Mutating a nanobody against a bacterial S4 domain protein

The target was a bacterial RNA-binding S4 domain-containing protein, and the binder was a nanobody (VHH). All structures and outcomes described here are computational predictions, untested by experiment.

Target sequence: MDEFTITGDYIELDKLLKAARLCGTGGEARIVISEGLVTVNGETELRLRRKVLPGMAVCYDGQTLTVR

Starting design: QVQLVESGGGLVQAGGSLRLSCAASGRTSSINSMGWFRQAQGKEREFVATINFILNKTYYTNSVKGRFTISRDDATNTVYLQMNSLKPEDTAIYYCAALQLRPGPDDDYYRREYYWGQGTQVTVSS

Co-folded model of the target and the binder:
């Protein structure tokens, strides 16, 4: 289980995938979100700029990040 | 419109292999990805595998990783699912799916449209 620390109140989902290096580019992040391959707290998330708050878990490609 | 035709299903003993095919025809130029879902009796349809045509990447549900391989013939818009080491729990109707992404009304999401094949039965006996 991996953790990702943010400094603000939230991080947008597409930016999180890039910042955590789960995706190599923002374009890749937007594609995989739009494909329905990403979940937030166990539910499929299709919004590119979904606000991800501390305590939320994001899963993609068999990897789970917990935001802190 | 996009039409999908599946083939390759059947009855096989546990440990055996099958290869599914799905050929896409019609207005195929905007297909973003193709893949496979399956539905066992009494259960909801579940994701199995997909190949993304833009990223050239493949994705699998955990229970099939290492046993199933999705591949694409670029020339023919045909996708294959090679299923090895089959188990009784893999028994299901397998549906080919194609996903088109179209611009939404804003920049926060894309409109998603699935096209589905007719399904092909895979039965794995013990």
């Amino acid at each position: 289980m991996d953790e990702f620390t943010i400094t603000g109140d939230y991080i947008e989902l597409d930016k999180l995938l890039k910042a955590a290096r789960l995706c190599g580019t923002g374009g890749e992040a937007r594609i995989v979100i739009s494909e329905g391959l990403v979940t937030v707290n166990g539910e499929t998330e299709l919004r590119l700029r979904r606000k991800v708050l501390p305590g939320m878990a994001v899963c993609y490609d068999g990897q789970t990040l917990t935001v802190r | 419109q996009v039409q999908l035709v599946e083939s390759g299903g059947g009855l096989v003993q546990a440990g055996g292999s099958l290869r599914l095919s799905c050929a896409a025809s019609g207005r195929t130029s905007s297909i973003n990805s193709m893949g496979w879902f399956r539905q066992a009796q009494g259960k909801e349809r579940e994701f199995v595998a997909t190949i993304n045509f833009i990223l050239n990447k493949t994705y699998y549900t955990n229970s099939v990783k290492g046993r199933f391989t999705i591949s694409r013939d670029d020339a023919t818009n045909t996708v294959y699912l090679q299923m090895n080491s089959l188990k009784p729990e893999d028994t299901a109707i397998y549906y080919c799916a194609a996903l088109q992404l179209r611009p939404g009304p804003d920049d926060d999401y894309y409109r998603r449209e699935y096209y589905w094949g007719q399904g092909t039965q895979v039965t794995v006996s013990s």

Residues are numbered sequentially along each chain, not by an antibody scheme. In the starting model, the nanobody's three CDR loops gathered around a target helix bearing Glu28, Ile31, Ser34 and Glu35. Binder residues Asn32, Ser33 and Asn52 hydrogen-bonded to Glu35, while Ile54 and Leu55 of CDR2 covered Ile31. CDR3 reached from the helix to the target loop spanning Leu46 to Arg49. Each round mutated the best design so far, called the parent, and was judged against it.

Round 1. In the presence of L99N+R112L, predicted binding was greatly diminished. In the parent's CDR3, Leu99 lay against target Glu35, while Arg112 hydrogen-bonded to the backbone of target Ser34 and Glu35 and rested on Leu46. The variant could not be placed reliably. Asparagine is more polar than leucine, and a leucine side chain cannot donate hydrogen bonds, so either mutation could have been responsible.

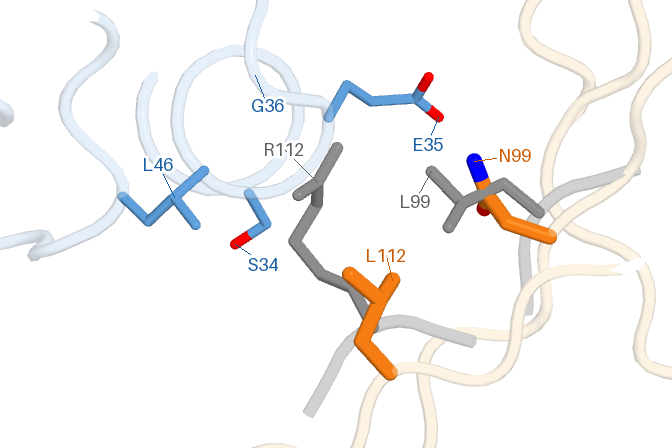
L99N+R112L laid onto the parent's pose, with old side chains in gray, new ones in orange, and target Ser34, Glu35, Gly36 and Leu46 in blue. Dashes in these pictures mark polar contacts in a single prediction; the text goes by what most predictions agree on, which may be fewer bonds.

Round 2. For Q100K, the prediction was improved binding relative to the parent. Neither glutamine nor lysine at this CDR3 position kept a lasting contact with the target, so the contacts do not explain the gain. Q100K was carried forward.

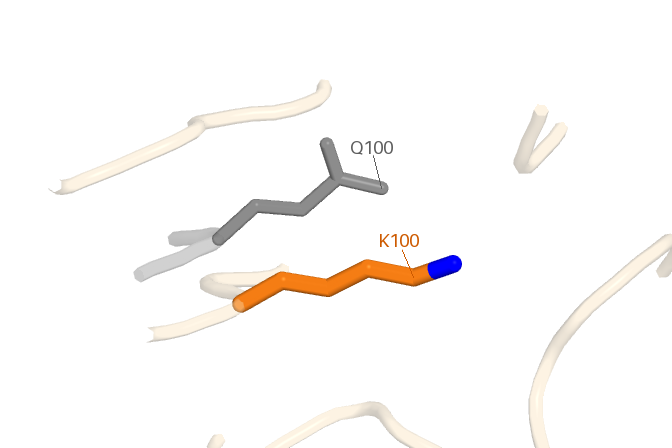
Q100K, with no target residue near enough to be drawn.

Round 3. With L55D introduced, computed affinity fell sharply. Leu55 in CDR2 had nestled against target Glu28 and Ile31, and the variant had no dependable binding mode. Aspartate probably gave up nonpolar packing while bringing a negative charge close to Glu28.

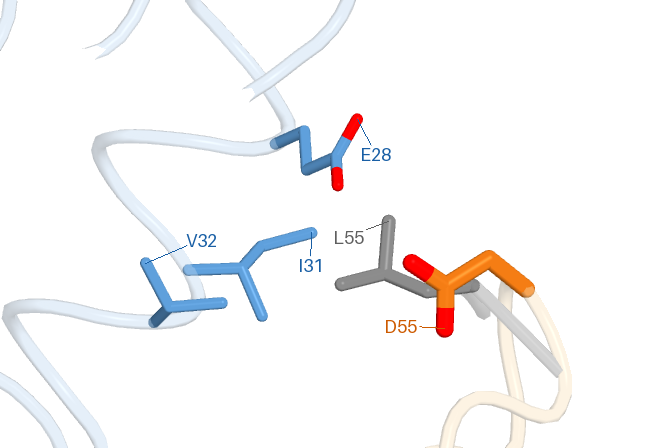
L55D superimposed on the parent's pose, beside target Glu28, Ile31 and Val32.

Round 4. With Y109V applied, binding was predicted to be roughly maintained. Tyr109 in CDR3 had touched target Leu46 and Arg47, whereas the smaller valine reached only Arg47. Binder Arg112 also recovered a hydrogen bond to the target Glu35 backbone, seen earlier in the starting design. The aromatic ring seemed dispensable, but the parent was retained.

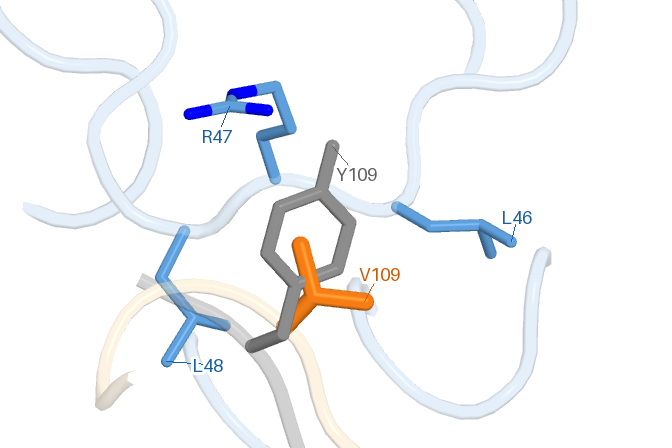
Y109V beside target Leu46, Arg47 and Leu48.

Round 5. In the presence of Y59N, modelled binding appeared much weaker. Tyr59 in CDR2 had lain against target Leu37 and Tyr60 and hydrogen-bonded to the latter. No convincing complex emerged with asparagine, which can form hydrogen bonds but probably lacked the reach and broad surface to cover this patch.

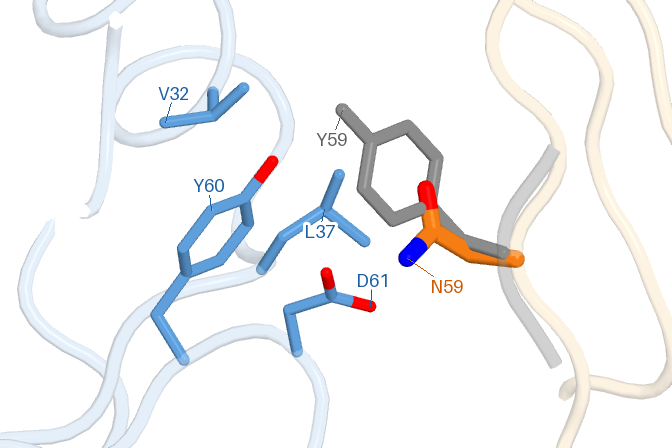
Y59N with target Val32, Leu37, Tyr60 and Asp61.

Round 6. For N32R+S33E, the prediction was severely weakened binding. Both original CDR1 residues had hydrogen-bonded to target Glu35, and the variant's placement was uncertain. A glutamate at position 33 could repel Glu35, and an arginine at 32 might crowd the site, but their effects were not separated.

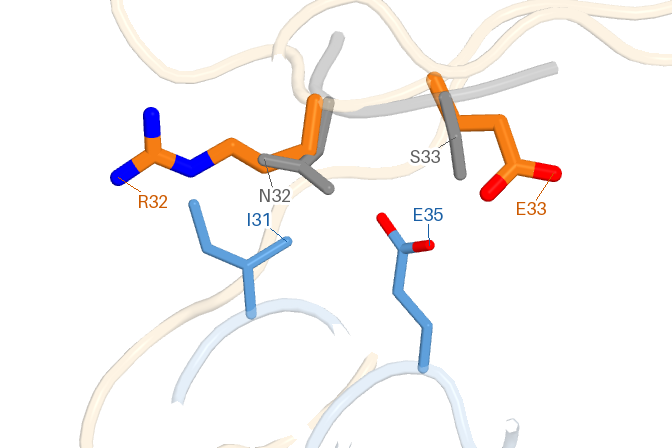
N32R+S33E near target Ile31 and Glu35.

Round 7. With G104S+Y109V introduced, predicted affinity rose. Position 104 in CDR3 made no persistent target contact before or after, and Val109 again kept target Arg47 while letting go of Leu46. Elsewhere, binder Asp106 gained a salt bridge to Arg47, and binder Arg112 regained its bond to the target Glu35 backbone. Since Y109V alone had been neutral in the same parent, G104S probably mattered, by itself or together with valine. Serine is less flexible than glycine and may have favored a loop shape that presented Asp106 to the target. Both mutations were carried forward.

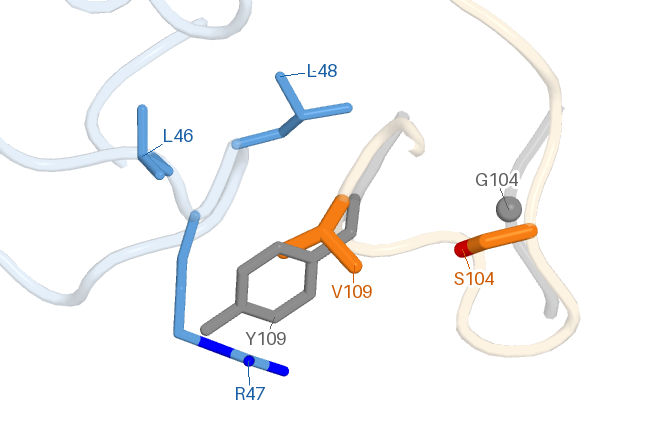
G104S+Y109V with target Leu46, Arg47 and Leu48.

Round 8. With D108S applied, expected binding was greatly reduced. Asp108 in CDR3 had packed against target Arg47 and Arg49, formed salt bridges with them, and hydrogen-bonded to the backbone of Leu48 and Arg49. Serine kept only the main-chain hydrogen bond to Leu48, and the bonds gained in round 7 disappeared. This basic target loop seemed to need a carboxylate, for which a hydroxyl was a poor substitute.

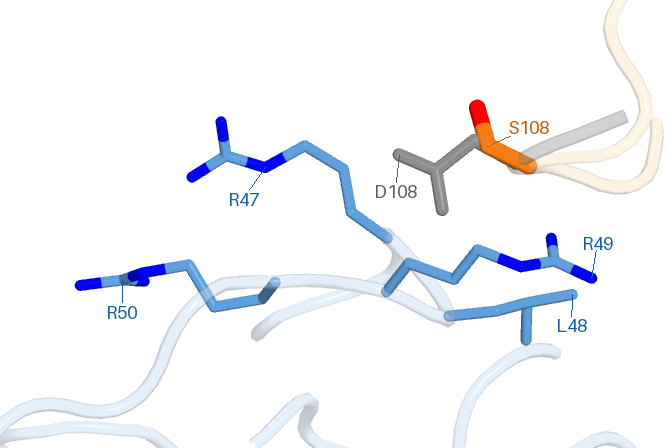
D108S beside target Arg47, Leu48, Arg49 and Arg50.

Round 9. In the presence of R112K, predicted binding was strongly diminished. Binder Arg112 had bonded to the backbone of target Ser34 and Glu35 and leaned on Leu46. Lysine merely lay against Glu35, as binder Leu101 now did too. The charge was conserved, so the loss suggested a need for arginine's flat guanidinium group, which offers both packing surface and hydrogen-bond donors.

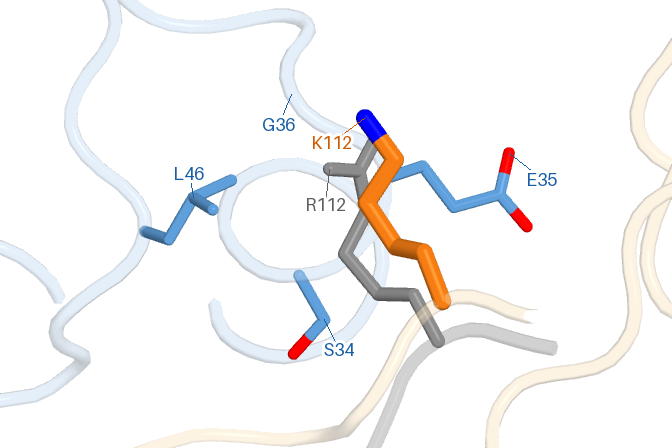
R112K with target Ser34, Glu35, Gly36 and Leu46.

Round 10. For D108Y, the prediction was far weaker binding than the parent's. Tyrosine kept the main-chain bond to target Leu48 and touched Arg49, but lost aspartate's salt bridges and side-chain hydrogen bonds. Binder Asp106 and Asp107 lost their salt bridges as well, and Arg112 its bond to target Glu35, although binder Asn32 gained one to that residue. With both a small and a large neutral replacement faring badly, the missing carboxylate was the likely cause.

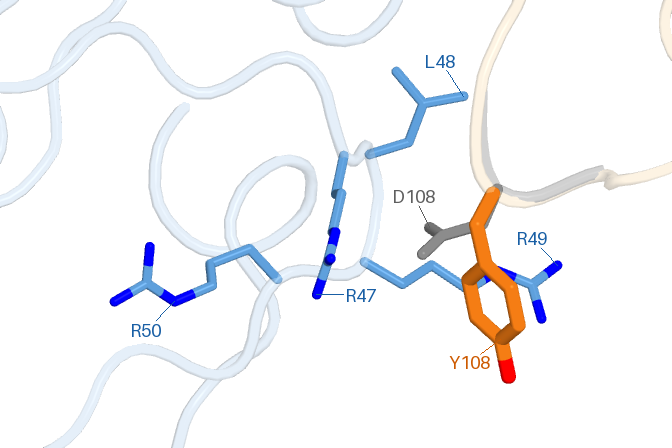
D108Y beside target Arg47, Leu48, Arg49 and Arg50.

Round 11. With Y110R introduced, computed affinity held about steady. Tyr110 in CDR3 had contacted target Ser34 and Leu48. Arginine kept the Ser34 contact but sat near the like charge of target Arg30, while binder Asn32 gained a hydrogen bond to target Glu35. The position apparently tolerated another long side chain, and the parent stayed as it was.

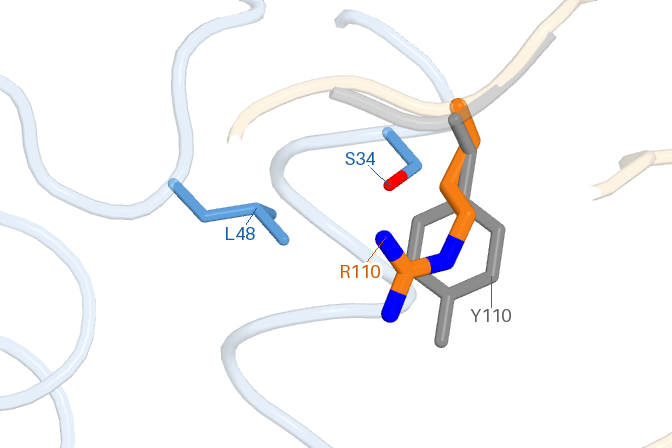
Y110R near target Ser34 and Leu48.

Round 12. With Y114W applied, binding was expected to be essentially maintained. Tyr114 in CDR3 had only grazed target Glu35, and tryptophan made no consistent contact, as suits a peripheral position. Binder Arg112 lost its bonds to the backbone of target Ser34 and Glu35 at no evident cost, so those bonds alone may not explain round 9. The mutation was not kept.

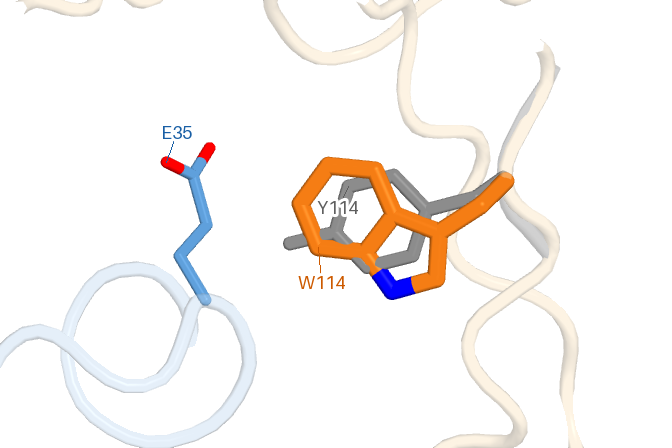
Y114W with target Glu35.

Round 13. In the presence of N52K+Y110E, modelled binding appeared greatly diminished. Binder Asn52 had hydrogen-bonded to target Glu35, and binder Tyr110 had rested on target Ser34 and Leu48. The variant found no well-defined position. Lysine may have fitted poorly against the helix despite the nearby acid, or glutamate may have sacrificed packing, but neither was tested alone.

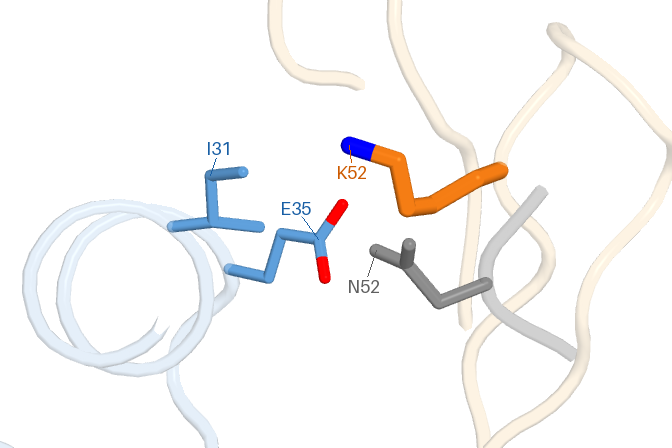
N52K near target Ile31 and Glu35.

Round 14. For L55K, the prediction was much weaker binding. Binder Leu55 had covered target Glu28 and Ile31, and although lysine might have paired with Glu28, no reliable complex resulted. Both signs of charge had now done poorly here, suggesting that nonpolar packing was what counted.

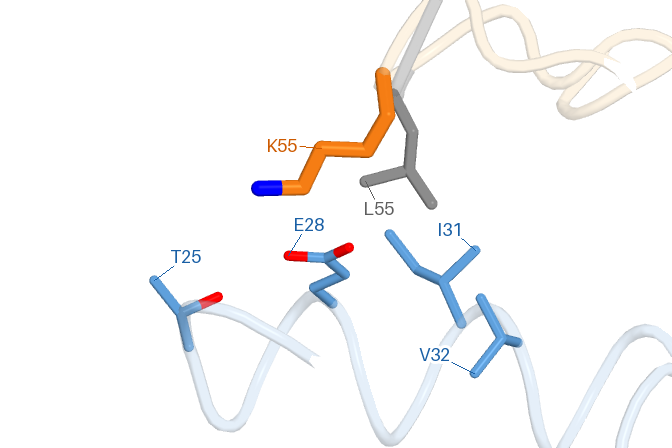
L55K laid onto the parent's pose, with target Thr25, Glu28, Ile31 and Val32.

Round 15. With N52I introduced, predicted affinity rose. This CDR2 position exchanged a hydrogen bond to target Glu35 for packing against Ile31 and Glu35, while binder Ile54 lost its contact with Ile31. A branched nonpolar side chain probably suited this face of the helix, where even glutamate offers a hydrocarbon stem to lean on. N52I was carried forward.

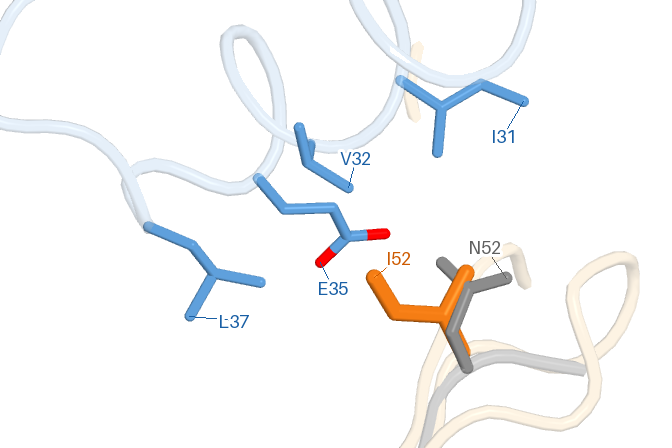
N52I with target Ile31, Val32, Glu35 and Leu37.

Round 16. With S33K+V109A applied, expected binding was sharply reduced. Binder Ser33 had hydrogen-bonded to target Glu35, and binder Val109 had touched target Arg47. The variant's position on the target was unresolved. Lysine may have been too long for serine's place, or alanine too short to reach Arg47, and the pair left the cause open.

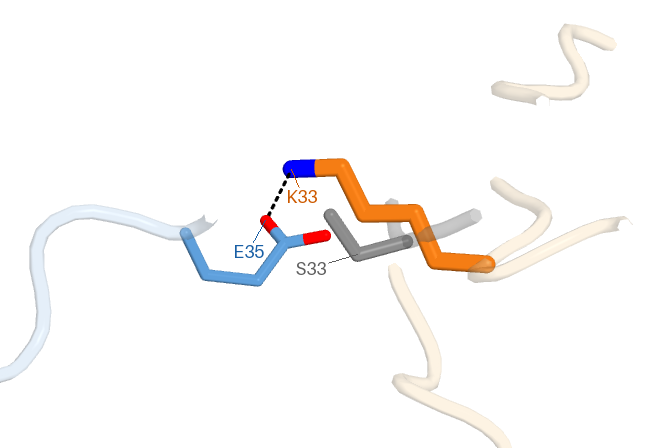
S33K beside target Glu35.

The best design was the one from round 15, carrying N52I+Q100K+G104S+Y109V. It was predicted to bind far better than the starting design, with a confidently modelled interface.

Final design: QVQLVESGGGLVQAGGSLRLSCAASGRTSSINSMGWFRQAQGKEREFVATIIFILNKTYYTNSVKGRFTISRDDATNTVYLQMNSLKPEDTAIYYCAALKLRPSPDDDVYRREYYWGQGTQVTVSS

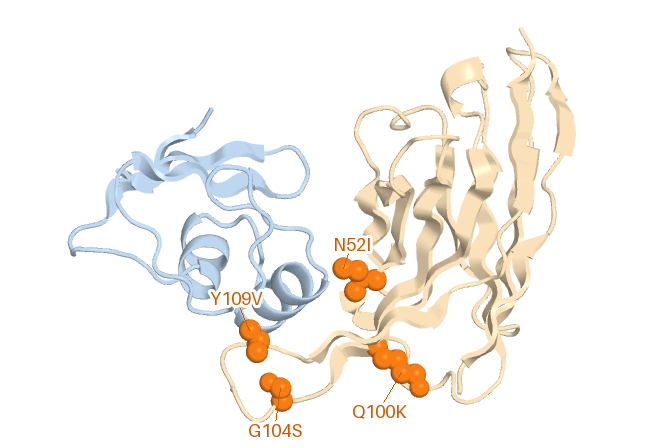
The whole final complex, with the target in pale blue, the binder in pale orange, and side chains that differ from the start as orange spheres.

Against this target, the predictions favor an acidic CDR3 stretch facing target Arg47 and Arg49, with binder Asp108 as its anchor and Asp106 and Asp107 in support. Over target Ile31 they favor nonpolar side chains, binder Ile52 and Leu55, flanked by Tyr59 on target Leu37 and Tyr60 and by Lys57 paired with target Glu28. Around target Ser34 and Glu35 they favor arginine specifically at binder position 112. The binder's small polar Ser33 and nonpolar Leu99 also look worth keeping there, although each was changed only alongside another mutation. Binder Lys100 and Ser104 accompanied predicted gains without steady target contact, while positions 109, 110 and 114 each tolerated a substitution. The changes the predictions disfavor are a charge at 55, a neutral residue at 108, a small polar replacement at 59, lysine at 112 and, less certainly, long charged side chains at 33 or 52.